# Fitting a minibinder to the helical face of a DUF86 protein

A helical surface that mixes nonpolar and charged side chains poses a chemical problem: a binder must cover the greasy parts without cutting polar groups off from water and leaving them unpartnered. The surface here belonged to a DUF86 domain-containing protein from Desulfovibrionaceae, and the binder was an 89-residue minibinder. Nothing was measured in a laboratory, so all structures and all effects on binding are a model's predictions.

Target sequence: MNKTDLGIFKLLDDMRISSERILATLEGQTRESFLDSEASWAAQDIIARRLSIIGEAAASLSRKYPDFCEKHPEIPFRVIIGMRNILVHDYGAIDWMLVWNTIQQDIPPLFAHVCSLMQLLDAD

Starting binder: MSLETFFKLLDNMIKNLPGAYKNLSPSEKKEFDDFLKILEKDVEEYIKKYKDDPDDDDEDDDLIKKRAKLFTKVGKLLQKIIKKKRKKK

Modelled complex:
């Protein structure tokens, strides 16, 4: 694997790890249990942190490897980066229903696509 | 993204990826093929159900949940392949 592919692989791996942690943290949760901040504040904190890490990795990929991002529209880099920006710009008023819906719709496809691209980069 | 588009991308990602399928053992290939058949059948049934009753709010939640489960299972299988190629412990 050349140095460019290794740099991309590492950023994709950061996204994989955090996506997997989000999915594991929410395993067995319902929408209602996740939205109950008194019961689920620790899960909410983990989710916000992991989504921010994913957004940072996506931003780094877009900045450092724009040709790669252009070739792989199956990863919605703009949406992912926008999600991080929303989390940062909400001055302590995170909309956890929006976060729940975003996770259910976007994190599982992201996890699968990131793993697929990592496999391609590591192929002999 | 429509469910049909999602299904096409999923199929292309798994079946046409260079080296992914060919690097699997015979038992892993069988597991992968069986998994894909189940996924295809589940997605087709879900698309048909959604078209028949698109205004059902409960089915919209069910669609989202089933889509999430399908992608998560695919990701976990691909992750297993990545980990097998890089290291055996």

In the starting model, binder helix 1 lay against the target's Ala112, His113, Ser116, Gln119 and Leu120. Binder helix 3 ran from the target's Arg31 and Gln104, across Pro108 and Phe111, to Phe9 and Asp122. Each step altered the current lead and was compared with it. Changes always refer to the binder.

## The middle of helix 3

The first step made T72Y and Q79G. Thr72 had only grazed the target's Leu23, Pro108 and Phe111, while Gln79 hydrogen-bonded to the target's Arg16 and Glu20 and rested against Arg16 and Phe111.

The pair was disfavored by the calculation, and no reliable binding arrangement emerged. Glutamine can both donate and accept hydrogen bonds, which suits neighboring opposite charges, whereas glycine has no side chain and tends to weaken helices. That loss may explain the result, though the bulky tyrosine could have contributed.

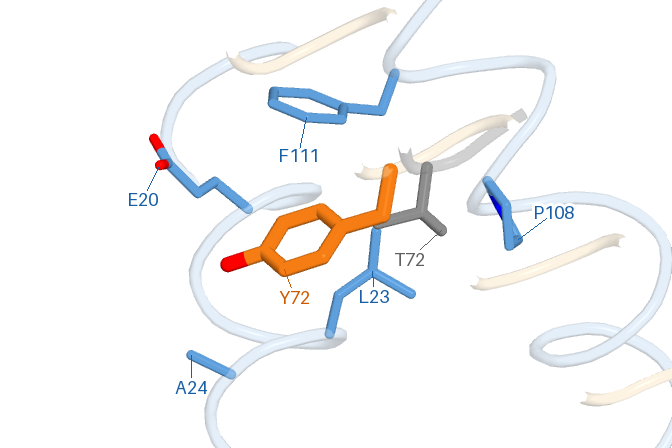
T72Y near the target's Leu23, Pro108 and Phe111, with the old side chain gray, the new one orange and target residues blue. The close-ups each come from a single predicted structure, whose polar contacts are dashed; the description keeps to bonds found in a majority of the models.

Next came L17M and T72V. Leu17, in helix 1, had leaned on the target's Leu120, and Thr72 again began with only glancing contacts.

These changes were predicted to be tolerated, with binding about level, and the starting design remained the lead. Val72 settled against the target's Leu23 and Pro108, but Met17 found no lasting partner, and the binder's Lys85 lost its hydrogen bond to the backbone of Asp122. Gains and losses may have cancelled.

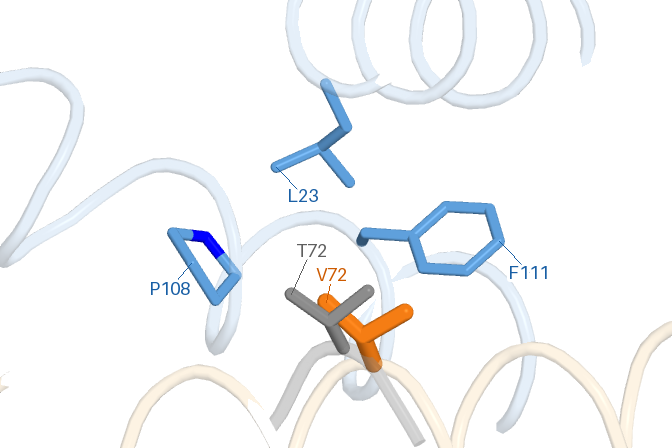
T72V beside the target's Leu23, Pro108 and Phe111.

## Helix 3 along Arg31, Gln105 and Phe111

D11A and R67A replaced two charged residues. Asp11, in helix 1, had no consistent target contact, while Arg67 hydrogen-bonded to the backbone of the target's Gln105.

Predicted binding was far weaker, and the binder could not be placed with confidence. Alanine cannot reproduce arginine's reach or hydrogen bonding, although an effect of Asp11 on the binder's own fold could not be excluded.

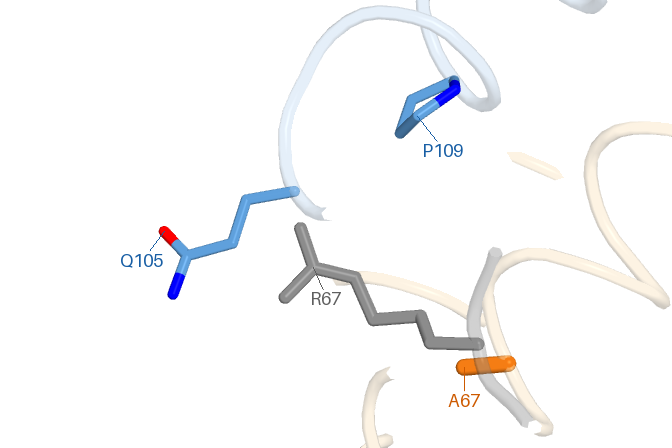
R67A near the target's Gln105 and Pro109, with the variant laid onto the earlier pose.

The following step combined D61E with G75L. Asp61 formed a salt bridge with the target's Arg31, and Gly75 lightly brushed Phe111, Ala112 and Cys115.

This variant scored far below the lead and had no dependable pose. Glutamate preserves the negative charge, so the leucine was the likelier cause. Where a glycine faces another helix at close range, there may be no room for a side chain.

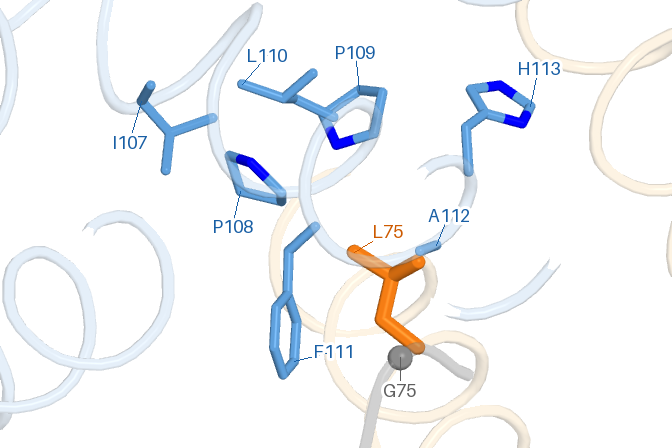
G75L facing the target's Pro108, Phe111 and Ala112, with the variant laid onto the earlier pose.

## The flanks near Glu74, Arg16 and Asp122

N12T altered a helix 1 residue without a regular target partner. It came with K85R, late in helix 3, where the lysine hydrogen-bonded to the backbone of the target's Asp122.

The combination was predicted to bind more tightly and became the current lead. Thr12 packed against the target's Glu74, as did the binder's Leu9, whose backbone also gained a hydrogen bond to His113. Arg85 merely skimmed Gln119, Asp122 and Ala123, and the binder's Arg67 lost its bond to Gln105. The new contacts suggested a better-seated helix 1, but neither change was tested alone.

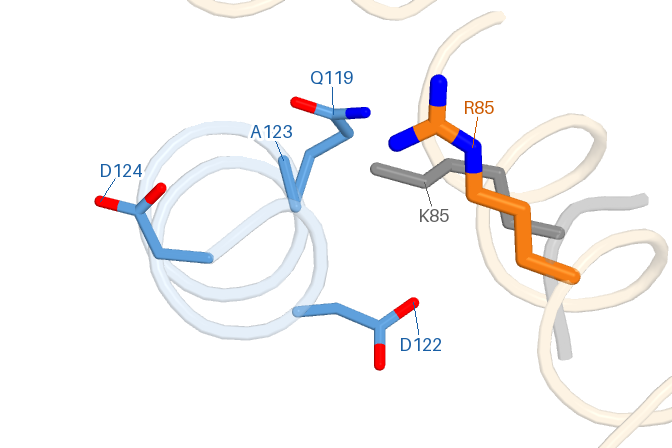
K85R near the target's Gln119, Asp122 and Ala123.

G75S and K83E were then tried. Gly75 had slight contact with the target's Phe111, Ala112 and Cys115, and Lys83 sat close to the like-charged Arg16.

The calculation strongly disfavored them and gave no trustworthy complex. Reversing the charge might have relieved repulsion from Arg16, but any such benefit was hidden. Serine, like leucine before it, may have overfilled position 75.

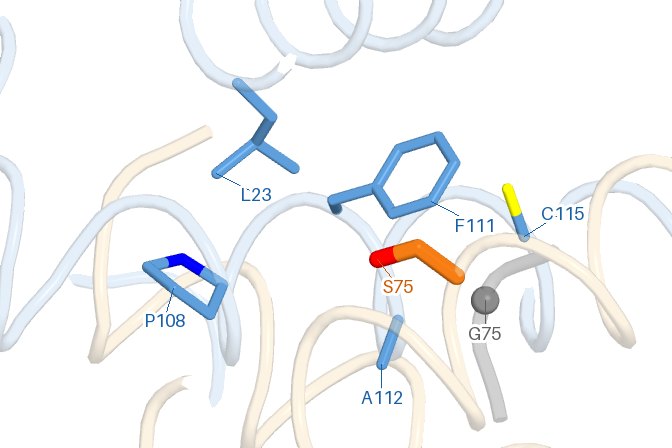
G75S facing the target's Phe111, Ala112 and Cys115, with the variant laid onto the earlier pose.

Another step paired R85K with R86F. Arg85 lay loosely by the target's Gln119, Asp122 and Ala123, while Arg86 packed against Phe9 and formed a salt bridge with Asp122.

Predicted binding was weaker. Phe86 kept the contact with Phe9 but could not pair with the aspartate, and Lys85 only grazed Asp122 and Ala123. The binder also lost the Leu9 bond to His113 and the Ala20 contact with Gln119. Arginine probably suited position 86 because it offers both a packing surface and a charge.

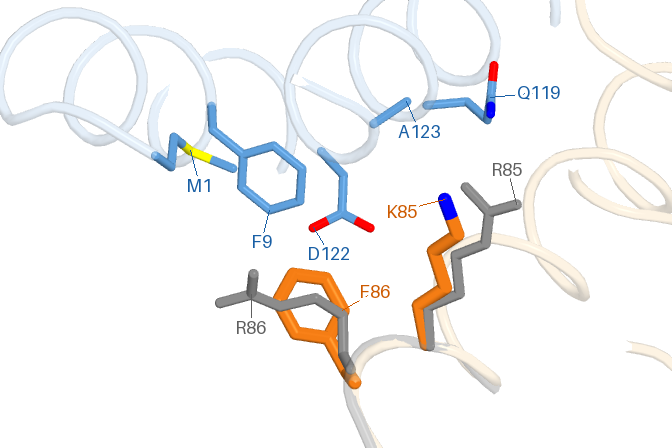
R85K and R86F near the target's Phe9, Gln119, Asp122 and Ala123.

## Along the length of helix 3

I64V, V74R, L78F and R85Q arrived together. Ile64 had rested on the target's Gln104, and Leu78 on Cys115 and Ser116. Val74 made marginal contact with Ala112, as Arg85 did around Asp122.

The set was predicted to be very damaging, leaving the binder's position uncertain. Larger side chains at 74 and 78 may have held the helices apart, but the changes could not be separated.

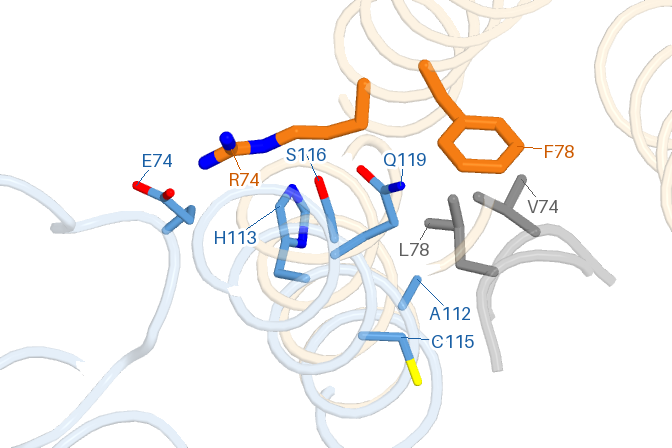
L78F and V74R near the target's Ala112, Cys115 and Ser116, with the variant laid onto the earlier pose.

The next changes were L24M, Q79K, K83R and K89I. Leu24, in a loop, had no stable target contact. Gln79 bridged the target's Arg16 and Glu20, Lys83 lay near Arg16, and the terminal Lys89 made a salt bridge with Asp122.

The design scored well below the lead, without a credible docked structure. Lysine at 79 could pair with Glu20 but would repel Arg16, and Arg83 kept another positive charge nearby. Removing the terminal salt bridge may also have mattered.

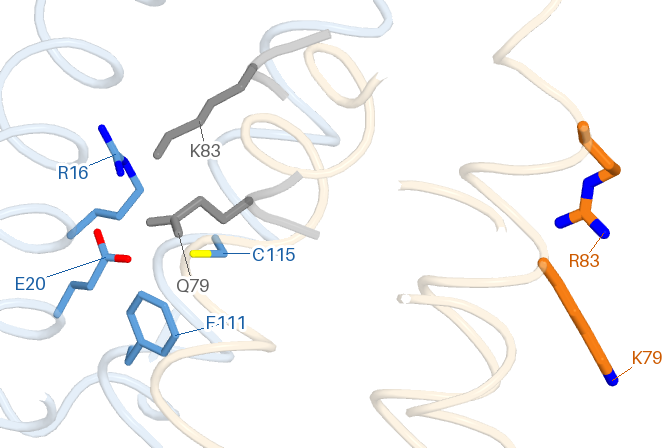
Q79K and K83R near the target's Arg16 and Glu20, with the variant laid onto the earlier pose.

## Around His113 and Gln105

L9H was combined with K89R. Leu9 lay against the target's Glu74 and His113, bonding to the latter through its backbone, and Lys89 paired with Asp122.

Predicted binding was much stronger, making this the current lead. His9 packed against the target's Pro109 and His113 and hydrogen-bonded to His113. The binder's Arg67 gained a bond to Gln105, while Phe71 lost contact with Ala112. Since Arg89 held no consistent contact, histidine was the more plausible contributor, its ring providing both a flat surface and polar nitrogens.

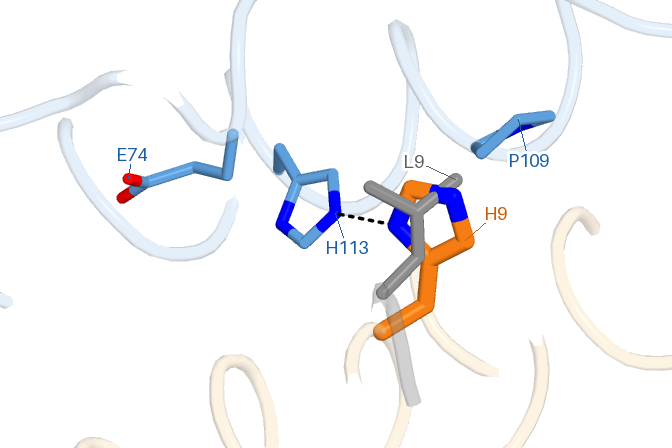
L9H beside the target's Glu74, Pro109 and His113.

E59P and R67I followed. Glu59, in the loop before helix 3, only brushed the target's Gln105, to which Arg67 was hydrogen-bonded.

The variant was predicted to bind far more weakly and had no well-defined pose. Isoleucine's side chain cannot hydrogen-bond, and proline may have constrained the loop. Yet an earlier lead had improved while losing the Arg67 bond, so that loss alone was an incomplete explanation.

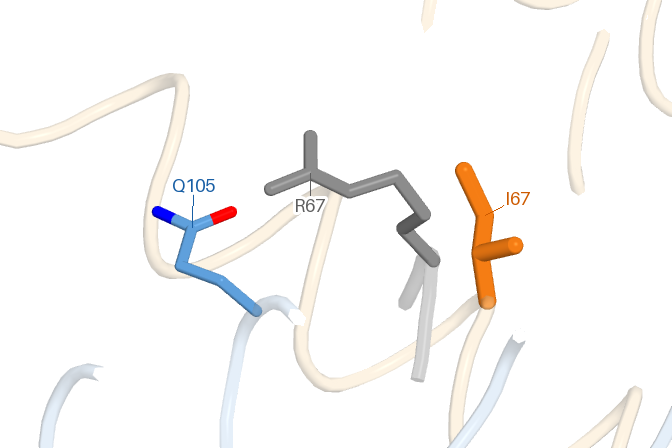
R67I beside the target's Gln105, with the variant laid onto the earlier pose.

M13Q, G19A and N23Q in helix 1 were joined by E59L. Met13 had covered the target's Pro109, Ala112 and His113. Gly19 and Asn23 lacked regular partners, and Glu59 grazed Gln105.

The calculation heavily disfavored this set. Gln13 retained only His113, the binder's His9 lost its hydrogen bond, and Thr12 came away from Glu74 and His113. Gln23 reached the target's Ala123 and Ala19 grazed Leu120, while Leu59 held no contact. Gains by the binder's Arg67, Phe71 and Arg89 did not compensate. A polar amide at 13 probably suited the proline and alanine surface poorly.

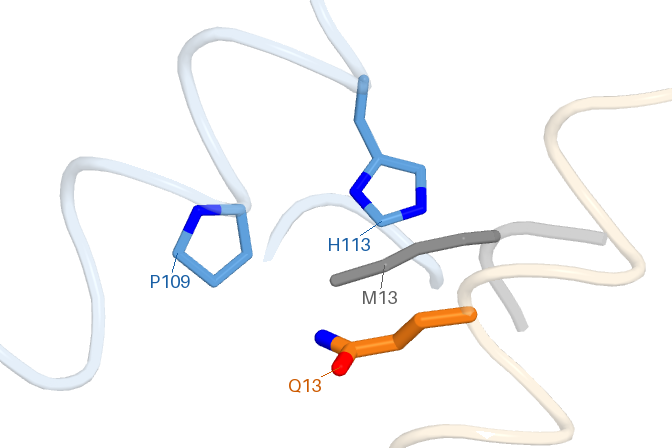
M13Q near the target's Pro109 and His113, with the old binder laid onto the new pose.

H9N and M13N placed short amides in helix 1. Both old residues had packed against the target's Pro109 and His113, with His9 also hydrogen-bonding to His113 and Met13 reaching Ala112.

These changes were predicted to be highly damaging. The binder shifted, neither asparagine kept a target contact, and Thr12 again detached, although Phe71 regained Ala112 and Arg89 paired with Asp122. Asparagine apparently offered too little reach and nonpolar surface here.

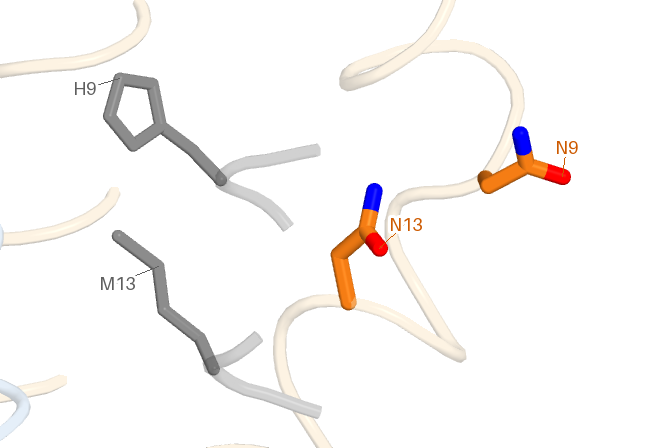
M13N and H9N, with the old binder laid onto the new pose and no target residue close enough to be drawn.

## From Gln104 to the Met118 patch

One step brought together E59H, I64Q, G75R and I82V. Glu59 had skimmed the target's Gln105, Ile64 rested on Gln104, Gly75 faced Phe111, Ala112 and Cys115, and Ile82 packed against Cys115, Met118 and Gln119.

The result scored far below the lead, and its placement was unreliable. Crowding by Arg75 would fit the other replacements of that glycine, though Gln64 and Val82 also gave up nonpolar surface.

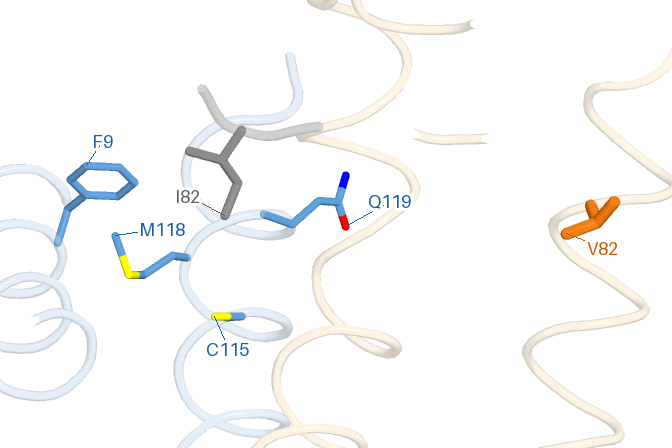
I82V near the target's Cys115, Met118 and Gln119, with the variant laid onto the earlier pose.

M13L, A20T, D61E and I82L spanned both contacting helices. Met13 covered the target's Pro109, Ala112 and His113, and Ala20 grazed Gln119. Asp61 by now lacked a steady partner, while Ile82 lay on Cys115, Met118 and Gln119.

The set was predicted to be advantageous and became the current lead. Leu13 kept Ala112 and His113, Thr20 packed against Gln119, and the longer Glu61 restored the salt bridge to Arg31. Leu82 contacted Phe9, Met118 and Asp122, with a backbone hydrogen bond to Gln119. The binder's Met1 gained contact with Gln105 as Arg67 lost its bond there. Several modest improvements in fit may have added up, with none isolated.

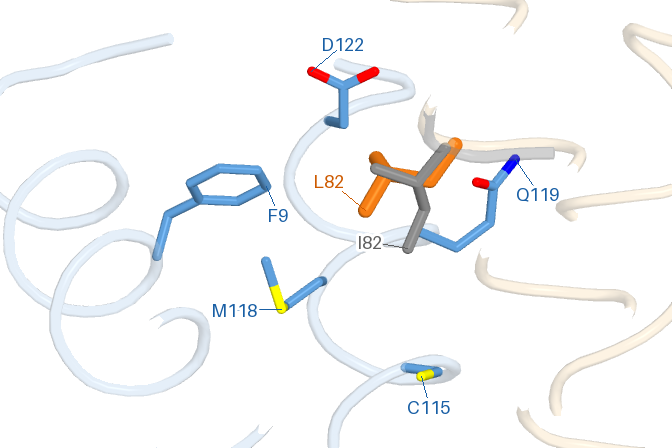
I82L among the target's Phe9, Cys115, Met118, Gln119 and Asp122.

## The Arg16 and Glu20 pair

T72V was paired with Q79L. Thr72 lightly touched the target's Leu23, Pro108 and Phe111, while Gln79 bonded to Arg16 and Glu20 and lay against Phe111.

Predicted binding was much weaker. The binder moved, neither new residue held a target contact, and Met1 and Val74 lost theirs. T72V had been tolerated in an earlier pair, so the likelier cause was Leu79, which could satisfy neither charged neighbor.

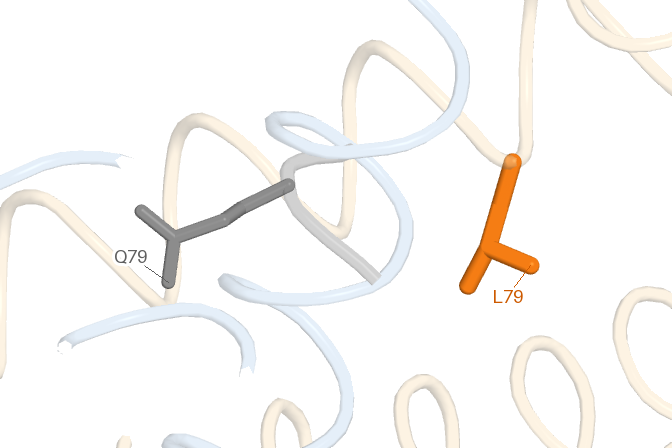
Q79L, with the old binder laid onto the new pose and no target residue close enough to be drawn.

## What the target asks of a binder

The best design carried L9H, N12T, M13L, A20T, D61E, I82L, K85R and K89R. It scored far above the start, and its interface was predicted with confidence.

Final binder: MSLETFFKHLDTLIKNLPGTYKNLSPSEKKEFDDFLKILEKDVEEYIKKYKDDPDDDDEDEDLIKKRAKLFTKVGKLLQKILKKRRKKR

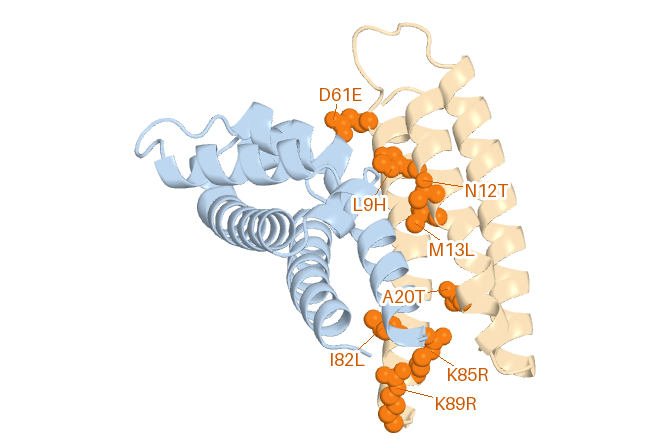
The final complex, with the target pale blue, the binder pale orange and side chains that differ from the start as orange spheres.

On binder helix 1, the predictions favored histidine at 9 against the target's His113, threonine at 12 near Glu74, and leucine or methionine at 13 over Ala112. Variants with amides at 13 fared poorly.

On helix 3, they favored keeping glycine at 75 and glutamine at 79, whose neutral amide served both Arg16 and Glu20. Every variant replacing either scored below its lead, though always alongside other changes. The same held for Arg67, whose role the contacts left unclear. Nonpolar binder residues at 64, 68, 71, 74, 78 and 82 covered the target from Gln104 to Met118, and variants that enlarged 74 and 78 or shortened 82 were disfavored.

At the ends, the predictions favored complementary charges: the binder's Glu61 against Arg31, and its Arg85, Arg86 and Arg89 around Asp122. Overall, they favored a close-fitting nonpolar center with polar partners at its edges, and argued against crowding position 75, placing a greasy or positive side chain at 79, or removing the charge at 86.